User: The target is a bacterial anti-anti-sigma factor: MDRVPILRLQDYLLVTIQVELHDQLAVTLQDDLTQTLSRTHASGVLIDISALEIVDSFIGRTLAHIAAMARVMDANTVIVGMRPAVAITLVELGMTLDGINTALNVDKGMALLRDLGSEGLETDDA

The starting nanobody, numbered sequentially along its chain: QVQLQQSGGGLVQAGGSLRLSCAASGRTFGIPYTGWFRQAPGKEREFVGGIEKSGEDTTYADSVRGRFTISRDDAKATVYLQMNSLKPEDTAVYYCATVLDGDKPIIRLAPKIWGQGTQVTVSS

Advisor: All structures and binding outcomes here are predictions, with no measurements behind them.

User: Round one is D57T+D101F. Binder Asp57 in CDR2 grazes target Val27 and Gln30, while Asp101 in CDR3 has no steady partner. Is predicted binding stronger or weaker?

Advisor: Stronger, so this becomes the template. Thr57 rests against target Gln30, and Phe101 against target Asp98. Shedding negative charge near an acidic patch may help, but neither mutation can be credited alone.

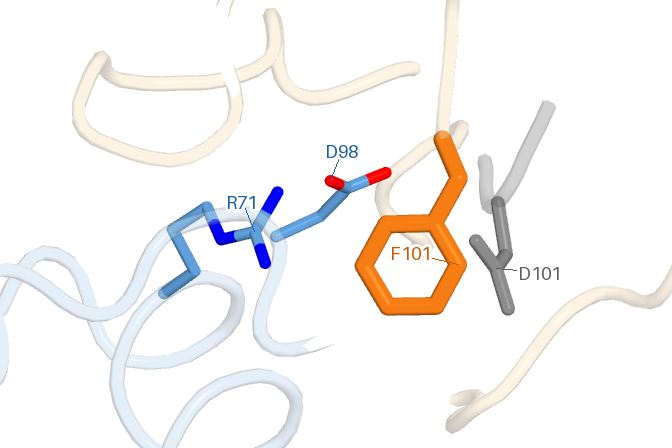
D101F beside target Arg71 and Asp98, with the old side chain gray, the new one orange and target residues blue. In every panel, a dashed line is a polar contact in that particular model; the text goes by what most predictions agree on, which may be fewer bonds.

User: Binder Lys112 touches target Val72, hydrogen-bonds to its backbone and forms a salt bridge with Asp74. Tighter or looser modelled binding after F101G+K112P?

Advisor: Far looser, with no reliable pose. Proline cannot make lysine's polar contacts, a plausible cause, though glycine may also slacken CDR3.

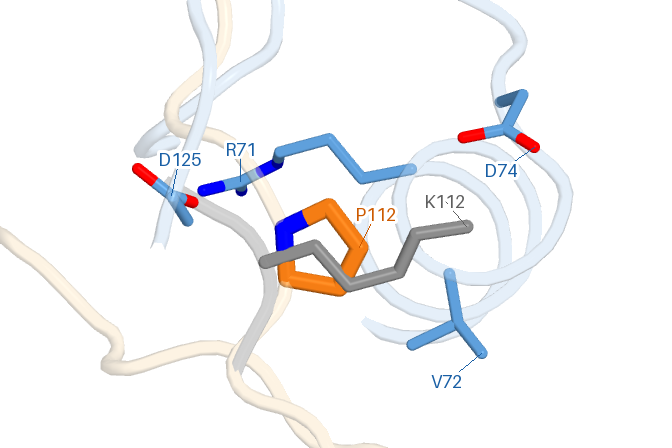
K112P overlaid on the template's pose, near target Arg71, Val72 and Asp74.

User: Binder Ala110 brushes target Arg71. Rate the prediction for A110P: helps, hurts, or neutral?

Advisor: Hurts badly, and no convincing complex emerges. Proline may restrict CDR3 in a way this template cannot accommodate.

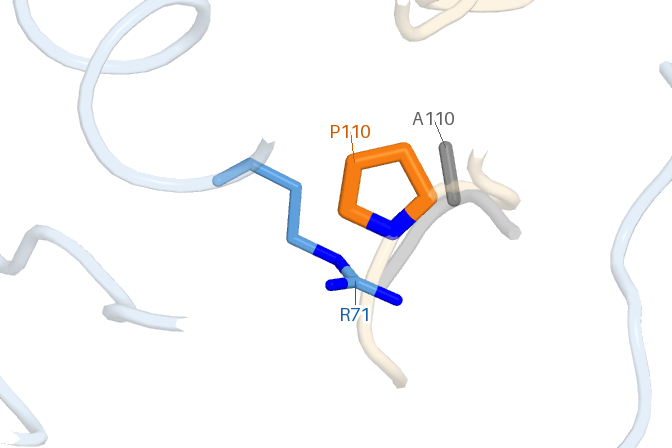
A110P near target Arg71.

User: F101S removes the binder ring lying against target Asp98. Would that be a predicted step backward?

Advisor: No, more like standing still, and the template keeps Phe101. Ser101 has no lasting contact, so the ring seems dispensable here. The first round's gain may instead reflect Thr57 or the removal of either aspartate.

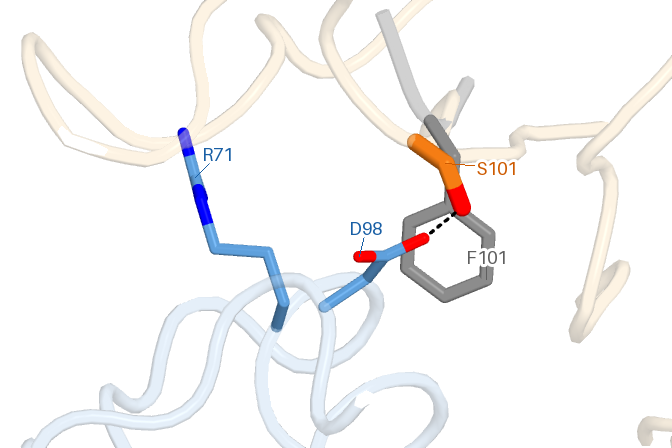
F101S near target Arg71 and Asp98.

User: Binder Pro32 in CDR1 sits against target Ala68, and Ile106 in CDR3 skims target Asp98 and Gly99. Is P32R+I106L computed to bind more strongly or more weakly?

Advisor: More weakly. Arg32 reaches target His65 as well as Ala68, and Leu106 skims target Gly99 and Asn101. These contacts don't explain the decline.

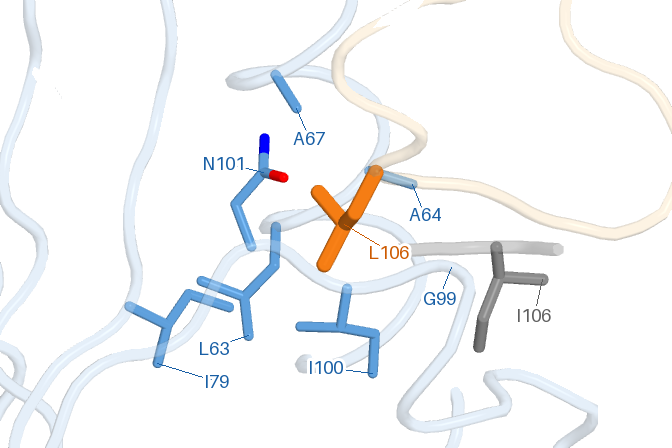
I106L, with the old binder overlaid on the new pose, near target Gly99, Ile100 and Asn101.

User: In CDR3, Ile107 just reaches target Ile100, and binder Pro111 has no consistent partner. Is binding expected to be tighter or looser after I107T+P111H?

Advisor: Much looser, without a dependable pose. Since both original residues make so little contact, one or both may serve to shape the loop.

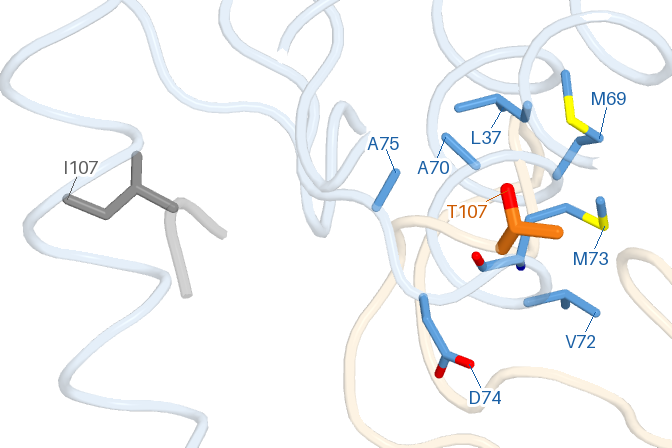
I107T overlaid on the template's pose, with target Met69, Val72 and Met73.

User: Binder Val99 lies against target Arg71 and Val72, and Phe101 against target Asp98. Does V99D+F101P help, hurt, or leave modelled binding alone?

Advisor: It hurts severely, leaving the placement uncertain. Burying a charge beside target Val72 is probably costly, and proline could also distort CDR3.

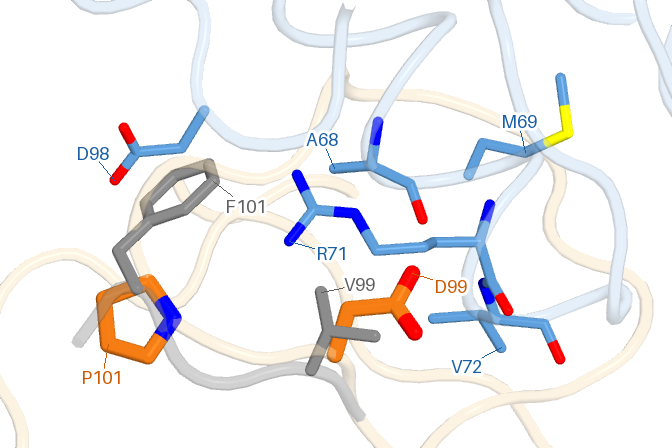
V99D+F101P overlaid on the template's pose, near target Arg71, Val72 and Asp98.

User: Binder Gly35 in CDR1 lightly touches target Val72, as Leu109 in CDR3 does target Arg71 and Asn76. Would G35E+L109Y be a step backward?

Advisor: Yes, predicted binding worsens sharply, and no trustworthy pose remains. Either larger residue could crowd the interface, and glutamate brings charge toward a hydrophobic spot.

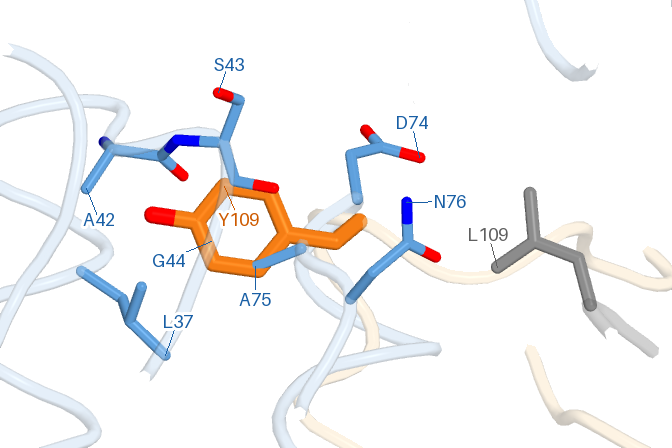
L109Y overlaid on the template's pose, with target Asp74, Ala75 and Asn76.

User: Binder Thr59 in CDR2 leans on target Thr34. Pick the word for T59R's predicted binding: stronger or weaker?

Advisor: Far weaker, with no clear docking arrangement. The long, charged arginine probably cannot fit where compact threonine meets the target helix. The template still carries only D57T+D101F.

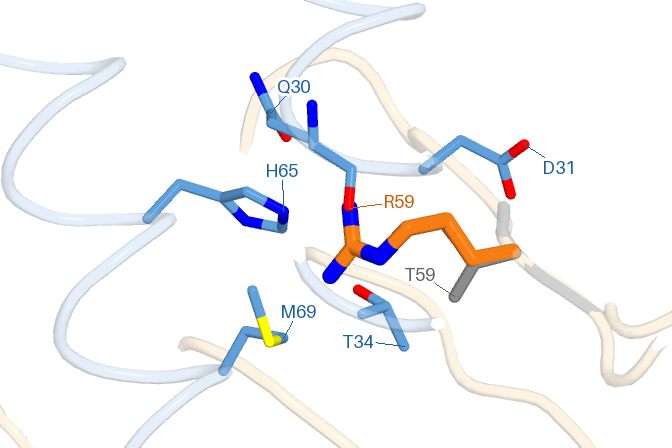
T59R overlaid on the template's pose, near target Gln30, Asp31 and Thr34.

User: Binder Glu52 in CDR2 only grazes target His65, as Ala110 does target Arg71. Tighter or looser computed binding after E52F+A110P?

Advisor: Tighter, and both mutations enter the template. Phe52 nestles against target Gln30, His65 and Met69. Pro110 touches target Arg71 and Gly99, with a backbone hydrogen bond to Arg71. Elsewhere, binder Pro32 gains target His65, Thr57 gains target Val27, and Asp62 forms a salt bridge with target Arg39.

Because A110P alone fares so poorly, E52F accounts for the reversal, probably by filling a partly hydrophobic space between helices. Whether proline adds anything alongside it is unresolved.

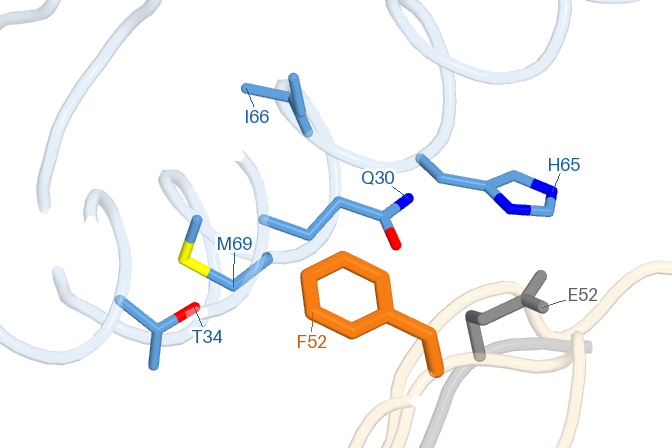
E52F among target Gln30, His65 and Met69.

User: F52W enlarges that binder ring against target Gln30, His65 and Met69. Rate its predicted effect: helps, hurts, or neutral?

Advisor: Hurts. Trp52 keeps those partners and hydrogen-bonds to target Thr34, but the pose shifts. Despite some new contacts, binder Phe37, Phe47 and Thr57 lose target Met73, Thr34 and Val27, respectively. Tryptophan seems too bulky to preserve the surrounding fit.

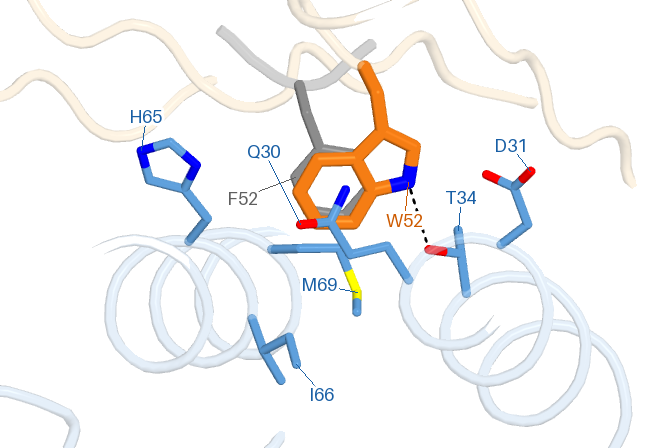
F52W among target Gln30, Thr34, His65 and Met69.

User: Binder Val99 now meets target Ala68, Arg71 and Val72. Would V99L set modelled binding back?

Advisor: No, it stays about level, and Val99 remains. Leucine keeps the same partners, although binder Asp62 loses its salt bridge. Either aliphatic side chain appears to suit this patch.

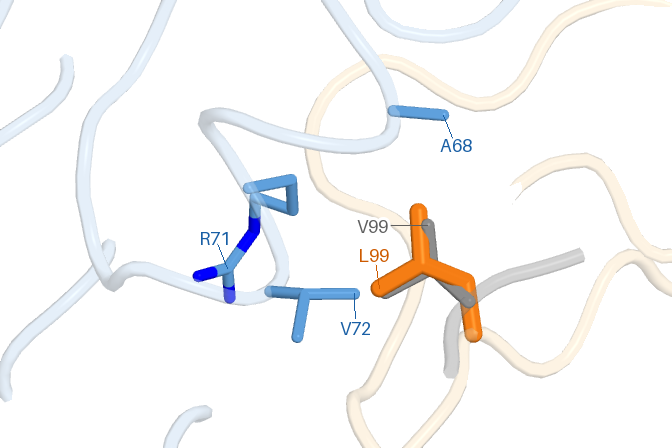
V99L beside target Ala68, Arg71 and Val72.

User: Binder Gly102 in CDR3 brushes target Asp98. Is G102S's expected binding stronger or weaker?

Advisor: Stronger, and Ser102 joins the template. It still only brushes Asp98, while binder Val99 loses target Ala68 and Pro110 loses target Gly99. The contacts offer no explanation, but replacing flexible glycine may steady the loop.

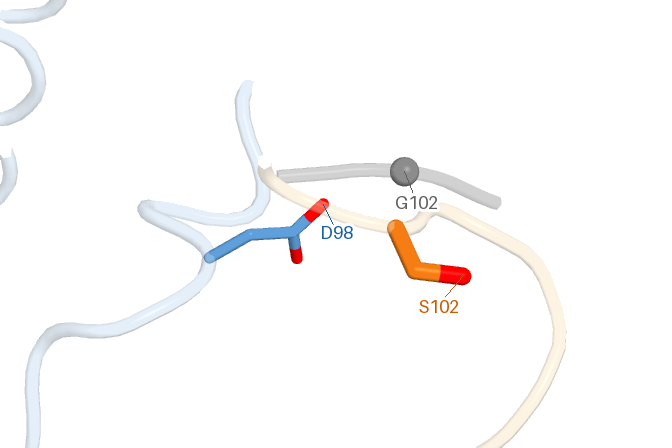
G102S near target Asp98.

User: Binder Ala97, at the base of CDR3, scarcely reaches target Val72. Tighter or looser after A97S?

Advisor: Tighter in the prediction, so the template takes Ser97. Its own contact stays marginal, but binder Thr57, Phe101 and Ile106 gain target Asp31, His65 and Asp98, respectively, while binder Leu109 loses target Leu116. The small hydroxyl may act indirectly, adjusting how the loop sits.

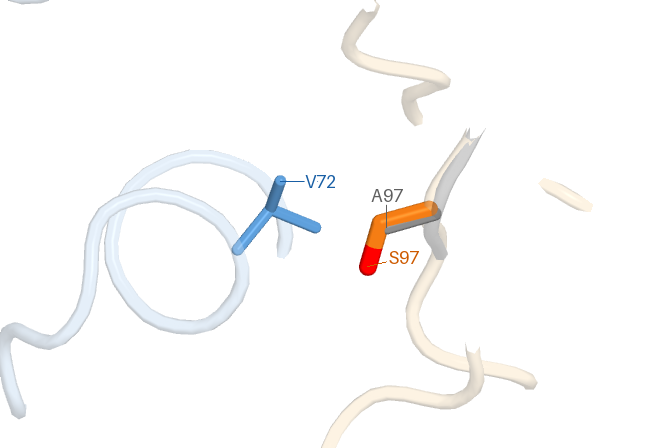
A97S near target Val72.

User: Binder Thr58 in CDR2 skims target Asp31, and Ser97 skims target Val72. Is T58K+S97I predicted to help, hurt, or be neutral?

Advisor: To hurt. Lys58 still hardly meets Asp31. Ile97 presses on Val72, but binder Ile106 loses its hold on target Asp98 and Gly99, including a backbone hydrogen bond, and binder Lys112 nears the likewise positive target Arg71. Bulk at position 97 may displace CDR3, though T58K could share the blame.

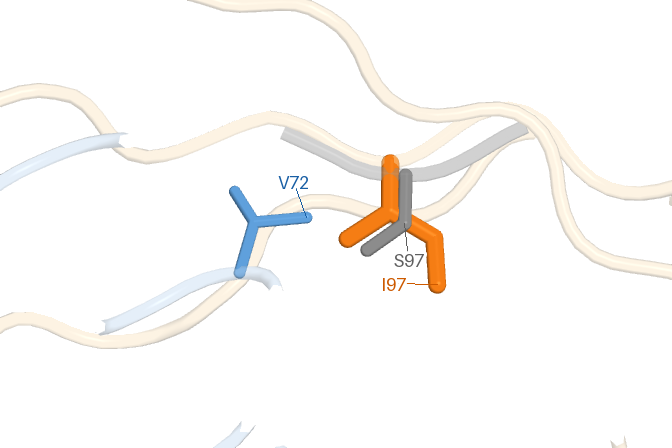
S97I near target Val72.

User: Which design comes out best, and what does this target want?

Advisor: The best carries E52F+D57T+A97S+D101F+G102S+A110P and is predicted to bind far better than the start: QVQLQQSGGGLVQAGGSLRLSCAASGRTFGIPYTGWFRQAPGKEREFVGGIFKSGETTTYADSVRGRFTISRDDAKATVYLQMNSLKPEDTAVYYCSTVLFSDKPIIRLPPKIWGQGTQVTVSS

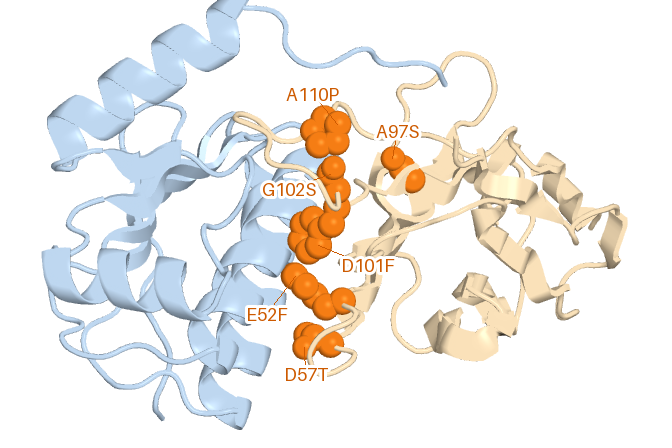
The final complex, with the target pale blue, the binder pale orange and side chains that differ from the start as orange spheres.

The predictions favor a hydrophobic center, with binder Tyr33, Phe37 and Phe47 covering target Met69, Val72 and Met73, and valine or leucine at binder position 99. In CDR2, they favor phenylalanine at 52 against target Gln30, His65, Ile66 and Met69, and compact threonines at 57 and 59, which hydrogen-bond to target Gln30 and Asp31.

In CDR3, they favor small serines at 97 and 102. Binder Ile106 and Leu109 make backbone hydrogen bonds to target Gly99, while positive side chains meet the target's acids: Arg108 pairs with target Glu119, and Lys112 with target Asp74 and Asp124.

They disfavor tryptophan at binder position 52, arginine at 59, and Pro110 without Phe52. Less certainly, since these come from paired mutations, they argue against acids at 35 or 99, bulk at 97, and replacing Pro111 or Lys112.